# Designing a minibinder against an Orientia tsutsugamushi integrase

The target was an integrase from Orientia tsutsugamushi, or possibly one domain of it.

Target sequence: MRYMEIKSKCKEKLHNSSSVYKIAQRHVKLAKIRLQAIHKQNINSEEQNKQLWRDEEQKKSFLNALINSISQGDDDAKKN

Starting minibinder: LLRGFKKLLRQAQRYPREVRKMKAGKIIKVKKLEAMGASDSRINSNKNILSQWKDAERMDEALIKFIENAIKALEAS

Computed backbone of the complex, before any changes:
Amino acid sequence: MRYMEIKSKCKEKLHNSSSVYKIAQRHVKLAKIRLQAIHKQNINSEEQNKQLWRDEEQKKSFLNALINSISQGDDDAKKN
Amino acid sequence: LLRGFKKLLRQAQRYPREVRKMKAGKIIKVKKLEAMGASDSRINSNKNILSQWKDAERMDEALIKFIENAIKALEAS
């Protein structure tokens, strides 16, 4: 009775520690995956921001060309 | 077992350092974008990434404490 009770308590302690270790191991793996996932999302977000900046620059260039075209058209009309 | 937990602790301790670095950089980036009047879409995109770094920091710190407590319990036994 006492020997079997002591043996059962030792097995329970070892099982609980192994279960805690497996949980810790799983969460260390998840921490790595989470870090990598956020880095990937950050890279994608920076690519989208570069596209938006490039589109904004193209818009400005188009507007400046349009403004210059109107000014040059006026100048041409004056000469003629 | 204790040796395994100590190995896990060393592995896990790398993550909060990188996460804090990335979080700090995004805080600065968001402030810069707000000051220069960047589009709401660009600001919100960076705020979303910042929120993910904040969540990761909290989870990695909880993981560190969890492993430290397990080590402490094994050393006390």
């Amino acid at each position: 009775m006492r020997y079997m009770e002591i043996k059962s308590k030792c097995k329970e302690k070892l099982h609980n520690s192994s279960s805690v270790y497996k949980i810790a191991q799983r969460h260390v793996k998840l921490a790595k995956i989470r870090l990598q996932a956020i880095h990937k999302q950050n890279i994608n977000s920076e690519e989208q921001n570069k596209q938006l900046w490039r589109d904004e620059e193209q818009k400005k260039s188009f507007l400046n060309a349009l403004i210059n075209s109107i000014s040059q058209g006026d100048d041409d009309a004056k000469k003629n | 077992l204790l040796r395994g937990f100590k190995k896990l602790l060393r592995q896990a301790q790398r993550y909060p350092r990188e996460v804090r670095k990335m979080k700090a950089g995004k805080i600065i980036k968001v402030k810069k974008l707000e000051a220069m009047g960047a589009s709401d879409s660009r600001i919100n995109s960076n705020k979303n990434i910042l929120s993910q770094w904040k969540d990761a920091e909290r989870m990695d710190e909880a993981l560190i404490k969890f492993i430290e407590n397990a080590i402490k319990a094994l050393e006390a036994s």

Nothing was measured in a lab: every structure and outcome here is a computed prediction.

## Trial 1: L1→Q

With L1→Q applied, predicted binding was enhanced, and this variant became the template, the design on which further substitutions were made. Leucine, in the binder's opening loop, had rested against target S17 and Y21. Glutamine only grazed those two and S18, so the contacts did not explain the gain.

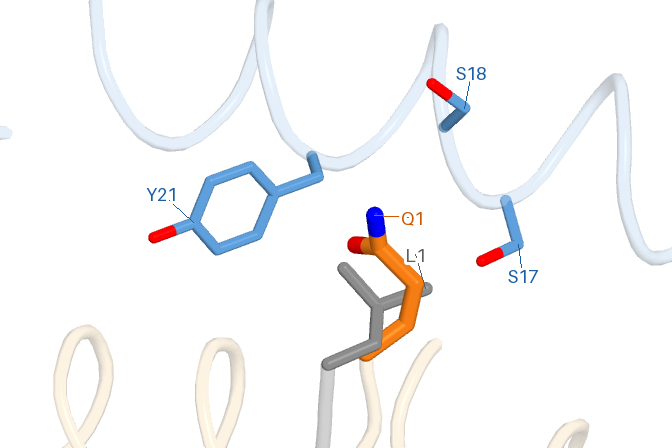
L1→Q, with the old side chain in gray, the new one in orange, and target S17, S18 and Y21 in blue. Each close-up shows one of several predicted models, with close polar atoms joined by dashes; some don't hold up in repeat predictions, and the text doesn't count them.

## Trial 2: L8→G, I49→M, A70→I

Together, these substitutions weakened predicted binding and were dropped. In helix 1, L8 had nestled among target Y21, A24, Q25 and V28, whereas glycine just skimmed V28. In helix 2, M49 shifted from target Q41 toward E46, and I70 settled against V20. Binder K26 also lost its hydrogen bond to target N42. Trading a well-packed leucine for helix-destabilizing glycine was a plausible cause, though never tested alone.

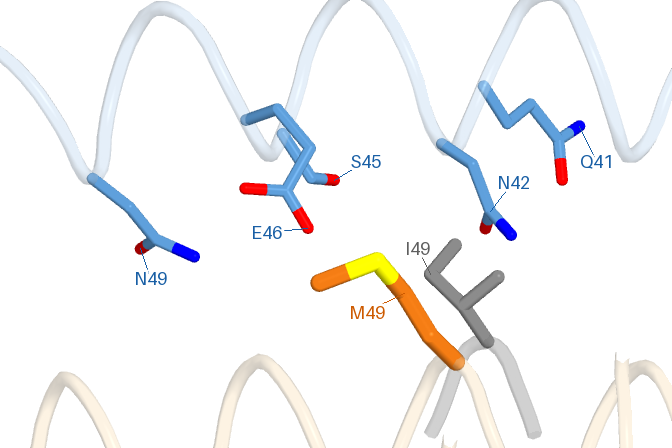
I49→M with target Q41, N42, S45, E46 and N49.

## Trial 3: K26→R

Here's what K26→R did: it lowered predicted affinity, so lysine stayed. From helix 1, K26 had made both a hydrogen bond to target N42 and a salt bridge to E46. Arginine kept only the salt bridge, suggesting that lysine's compact amino group served both partners better than a broad guanidinium.

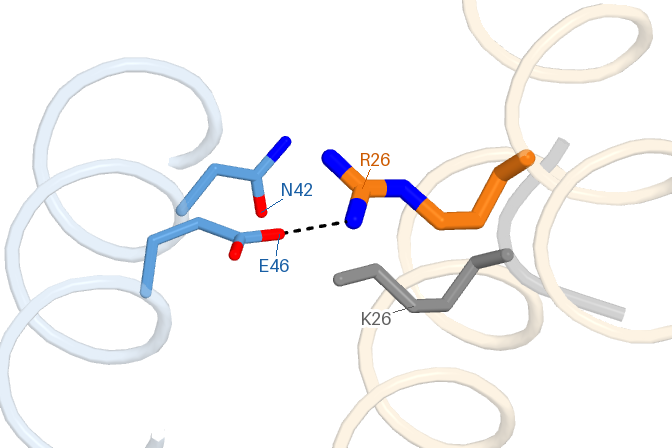
K26→R with target N42 and E46.

## Trial 4: W53→L, A56→T, M59→D

When introduced into helix 2, these substitutions had little effect on predicted binding, and the template stood. Binder W53 had spanned target L35, I38 and H39, while the smaller leucine reached only I38. T56 still leaned on target R34, which D59 hardly met. New packing elsewhere, including binder R42 against target L52, may have offset the losses.

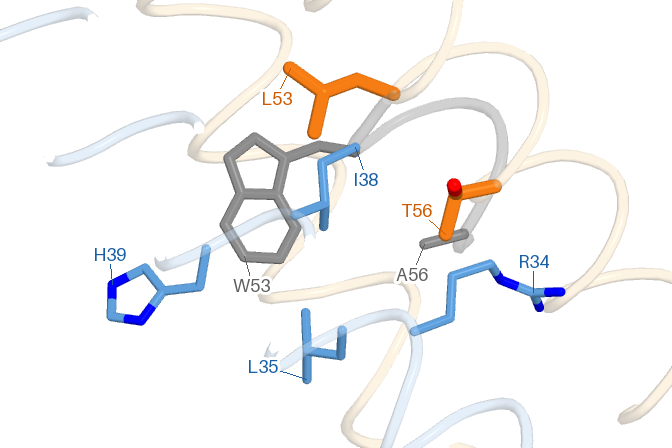
W53→L and A56→T with target R34, L35, I38 and H39.

## Trial 5: D60→L

Versus the template, the D60→L variant was predicted to bind about equally well, and it was not kept. This helix 2 position gave up its salt bridge to target R34 for glancing contact with A31 and L35, while nearby packing rearranged. The salt bridge appeared dispensable.

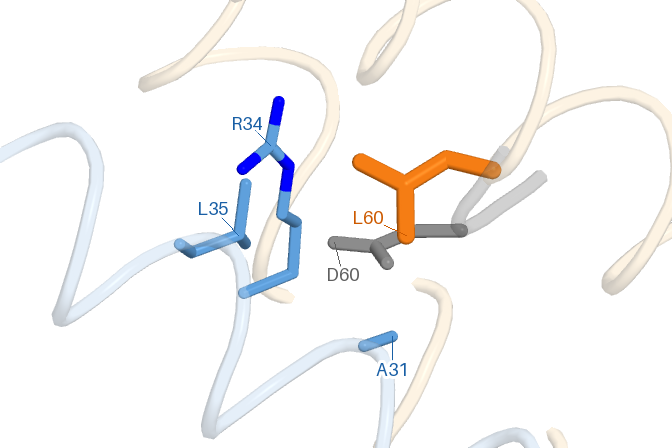
D60→L with target A31, R34 and L35.

## Trial 6: F5→Y, I67→R, A70→E

This variant showed greatly reduced predicted binding and was discarded. F5 in helix 1 had lain against target V20 and Y21, while in helix 2, I67 had brushed target A24 and V28, and A70 had brushed V20. The variant could not be placed reliably, so its contacts were unknown. Two charges and a hydroxyl may have been costly beside such a nonpolar patch.

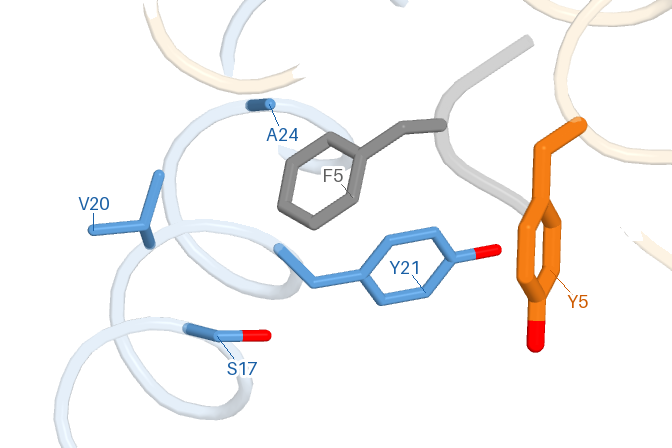
F5→Y, with the variant laid onto the earlier design's pose, near target S17, V20, Y21 and A24.

## Trial 7: G4→E, K6→E, L74→A

With all three applied, predicted binding was roughly maintained, and the template was unchanged. In helix 1, E4 gained packing and a hydrogen bond with target Y21, while position 6 had no lasting contact either way. In helix 2, A74 lost leucine's faint touch on target S17. The added contact brought no net benefit in this combination.

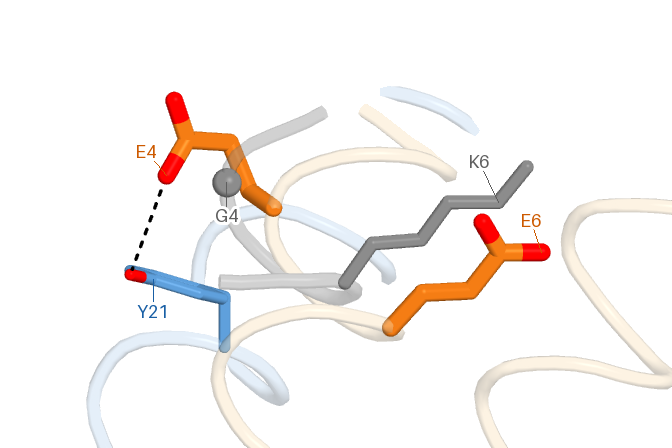
G4→E and K6→E with target Y21.

## Trial 8: Y15→F, M59→W, A73→W

These aromatic substitutions left predicted binding much as it was and were set aside. In helix 1, F15 kept tyrosine's contacts with target A31, K32 and L35 and added V28, suggesting that the ring mattered more than the hydroxyl. In helix 2, W59 stayed against target R34, and W73 newly reached K13, N16 and S17. A wider footprint alone was apparently not enough.

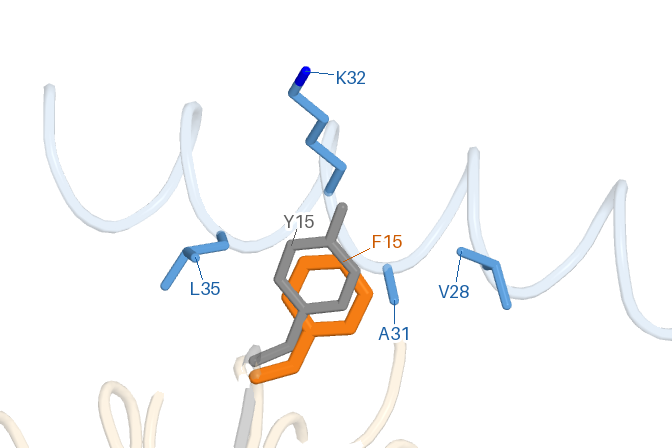
Y15→F, with the old binder laid onto the new pose, near target V28, A31, K32 and L35.

## Trial 9: F5→M

F5→M kept predicted affinity about the same, so phenylalanine remained. Methionine covered target V20 and Y21 as the ring had, which suggested that position 5 needed hydrophobic bulk but not necessarily an aromatic group.

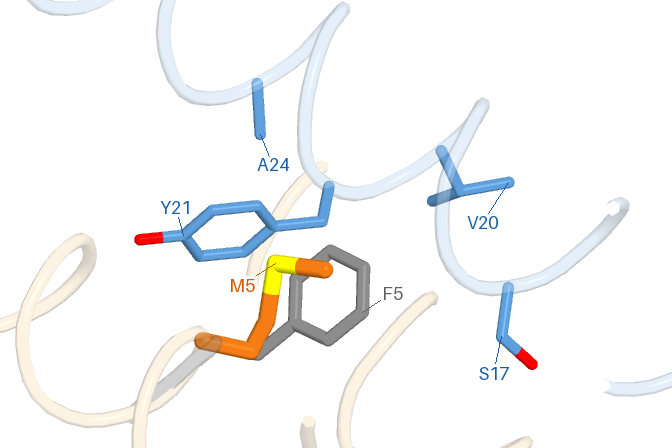
F5→M with target S17, V20, Y21 and A24.

## Trial 10: Q1→A

When introduced into the opening loop, Q1→A had essentially no effect on predicted binding and was not adopted. Glutamine's light contacts with target S17, S18 and Y21 gave way to a backbone hydrogen bond to H15. The first trial's gain may therefore have owed more to removing leucine than to adding glutamine.

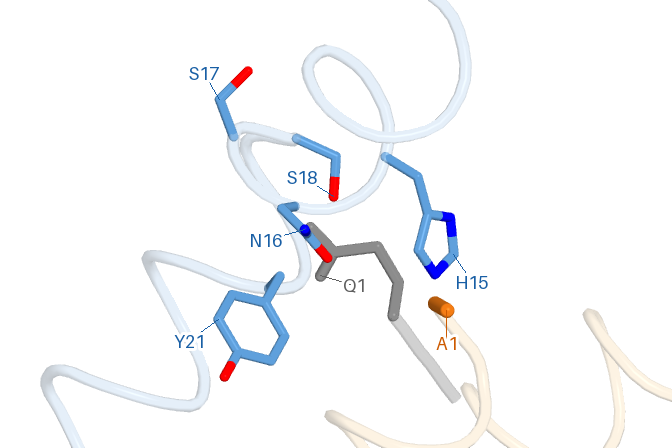
Q1→A with target H15, N16, S17, S18 and Y21.

## Trial 11: K26→R, L63→Y, L74→E

Versus the template, this variant was predicted to be the weaker binder, and it was dropped. In helix 2, L63 had sat against target H27 and V28. Tyrosine instead met H27, L30 and A31 and hydrogen-bonded to R34, while binder E74 hydrogen-bonded to target S17. R26 again lacked the bond to target N42. Having hurt alone, it was the leading suspect.

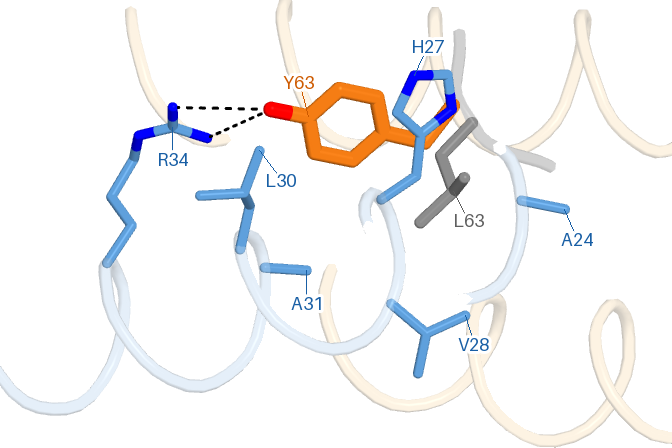
L63→Y with target A24, H27, V28, L30, A31 and R34.

## Trial 12: E18→K

The E18→K variant showed largely unchanged predicted binding and was not carried forward. Lysine lost the hydrogen bond from this helix 1 position to target H39 but still lay against L35. Since either charge was tolerated, the side chain's carbon stem may have been the useful part.

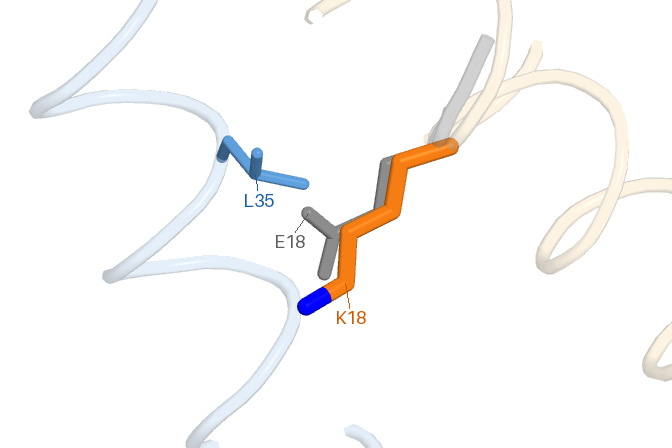
E18→K, with the old binder laid onto the new pose, beside target L35.

## Trial 13: G4→K, K29→S, M59→D

With these applied, predicted binding was enhanced, and all three entered the template. In helix 1, K4 lay against target Y21, which glycine had scarcely reached. K29 had only grazed target E46, but the small serine hydrogen-bonded to it and fitted against target W53. In helix 2, D59 added a salt bridge to target R34 and contact with M1. Any of these could have helped, and none was isolated.

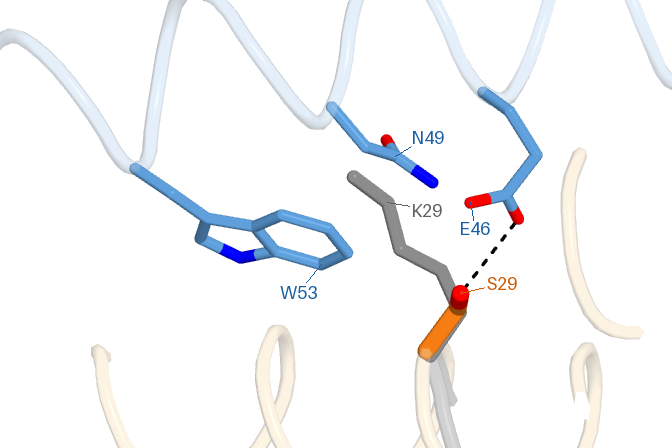
K29→S, with the old binder laid onto the new pose, near target E46, N49 and W53.

## Trial 14: A56→G

A56→G in helix 2 weakened predicted binding, so alanine stayed. Without the methyl group, contact with target R34 nearly vanished. Despite gains elsewhere, binder K26 and I49 also lost their contacts with target N42, and binder Q52 came away from target I38. Glycine may have both left a gap and loosened the helix.

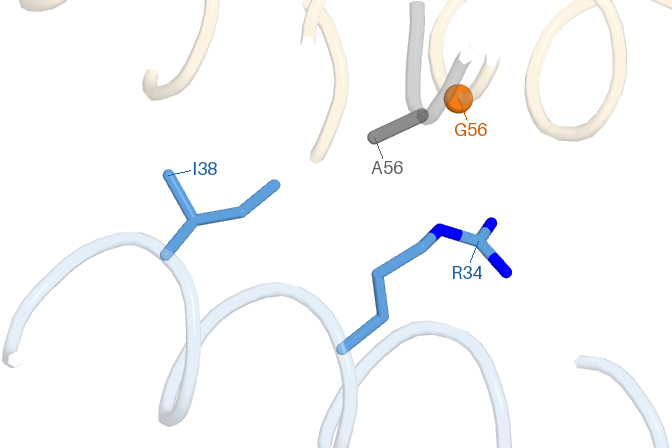
A56→G with target R34 and I38.

## Trial 15: K32→L, W53→Y, D59→K

When introduced together, these made little difference to predicted binding, and the template stood. In helix 1, L32 lost lysine's contact with target W53. Binder Y53 gave up target L35 and H39 but held I38 and N42, hydrogen-bonding to the latter. K59 replaced the salt bridge to target R34 with a nearby like charge, so that bridge was probably not essential.

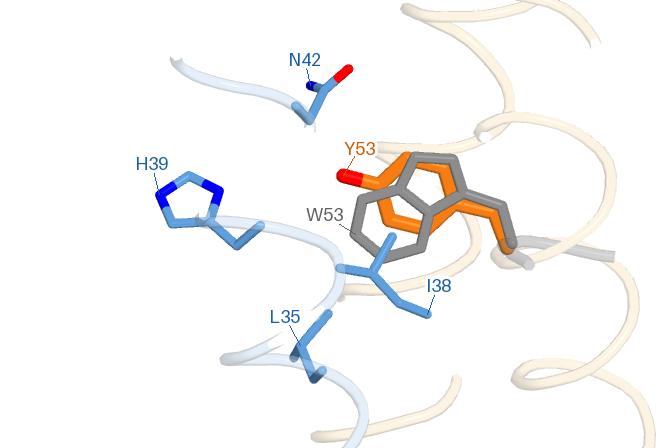
Binder W53→Y with target L35, I38, H39 and N42.

## Trial 16: K32→R

The K32→R variant was predicted to be about as good a binder as the template, which was retained. Both long side chains lay against target W53, whose broad ring suits either. Binder L33 gained contact with that ring, while binder D60 lost its salt bridge to target R34.

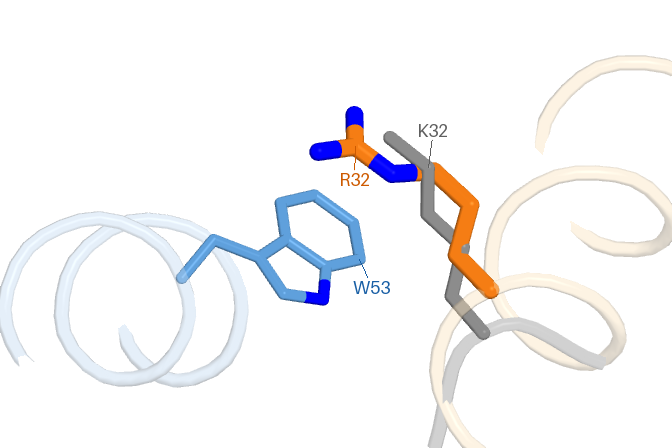
K32→R with target W53.

## Trial 17: K4→E, R42→Q, D59→E

This variant showed similar predicted binding and was not kept. E4 still rested on target Y21 despite the reversed charge. In helix 2, Q42 stayed against target L52 but hydrogen-bonded to N49 instead of Q48. E59 preserved the salt bridge to target R34. Each replacement seemed to do much the same job as its predecessor.

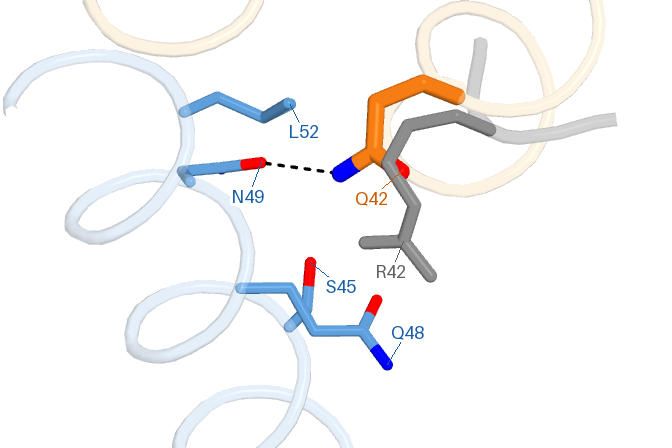
R42→Q with target S45, Q48, N49 and L52.

## Trial 18: F5→R, L33→H, F66→L

With these applied, predicted binding was reduced, and they were discarded. R5 kept target Y21 but lost V20. In helix 2, F66 had reached target I6, C10, V20 and A24, whereas leucine made no stable contact. In helix 1, H33 stayed against target N49, though binder K32 and M36 lost their packing. The loss of hydrophobic cover around target V20 was a likely cause, but no substitution could be singled out.

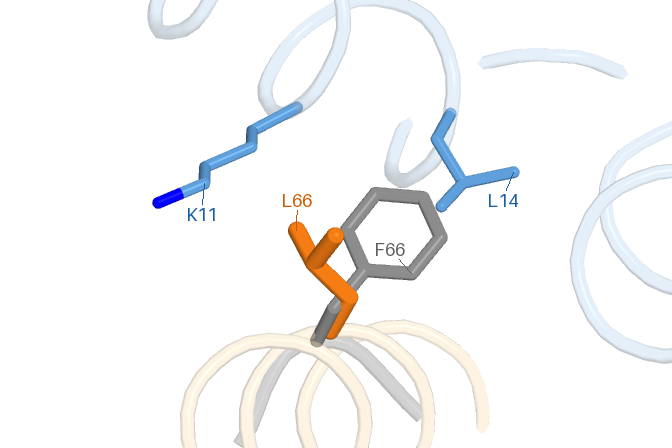
F66→L, with the old binder laid onto the new pose, and target K11 and L14.

## Trial 19: K4→R, K32→A, D59→E

These substitutions left predicted binding about where it was, and the template stood. R4 kept contact with target Y21, even the short A32 still met target W53, and E59 held the salt bridge to target R34. The preserved contacts fitted the unchanged outcome.

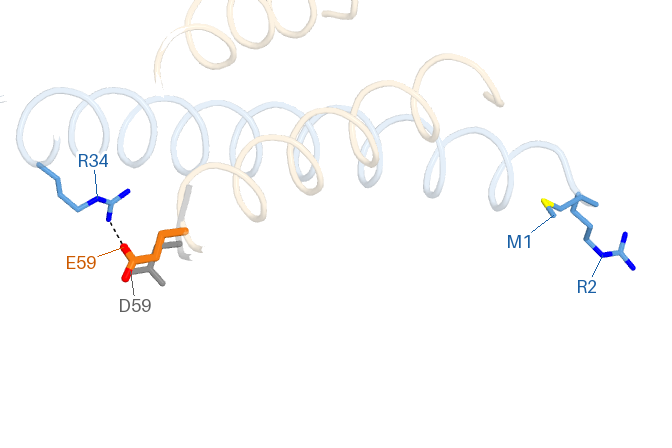
D59→E with target M1, R2 and R34.

## The best design

The best design came from trial 13 and carried L1→Q, G4→K, K29→S and M59→D. It was predicted to bind far better than the starting design, with a confidently modelled interface.

Final sequence: QLRKFKKLLRQAQRYPREVRKMKAGKIISVKKLEAMGASDSRINSNKNILSQWKDAERDDEALIKFIENAIKALEAS

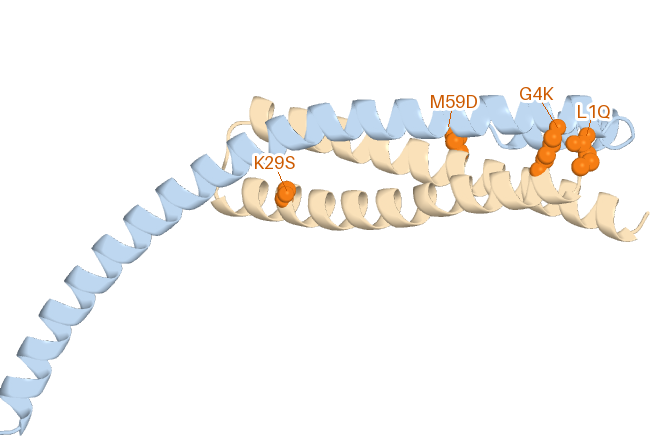
The final complex, with the target in pale blue, the binder in pale orange, and side chains that differ from the start as orange spheres.

## What this target wants from a binder

The predictions favored two helices lying along the target's helical face, with nonpolar side chains covering target V20, Y21, A24 and V28. Binder F5, L8, L63 and F66 supplied that cover, and methionine also served at position 5. Farther along, rings at binder 15 and 53 covered the target from A31 to H39, although smaller residues at 53 were tolerated in combination.

At the polar end, the clearest preference was for lysine at binder 26, linking target N42 and E46. Every variant seen to lose its N42 hydrogen bond fared worse. Serine at binder 29, a long side chain at 4 and aspartate at 59 were favored as a group, while position 1 did better with glutamine or alanine than with leucine. Charge seemed to matter little at binder 4, 18, 59 and 60.

Single substitutions argued against arginine at binder 26 and glycine at 56. Less directly, combined ones argued against glycine at 8, a smaller residue at 66, and charges at 5, 67 or 70, beside the target's hydrophobic patch.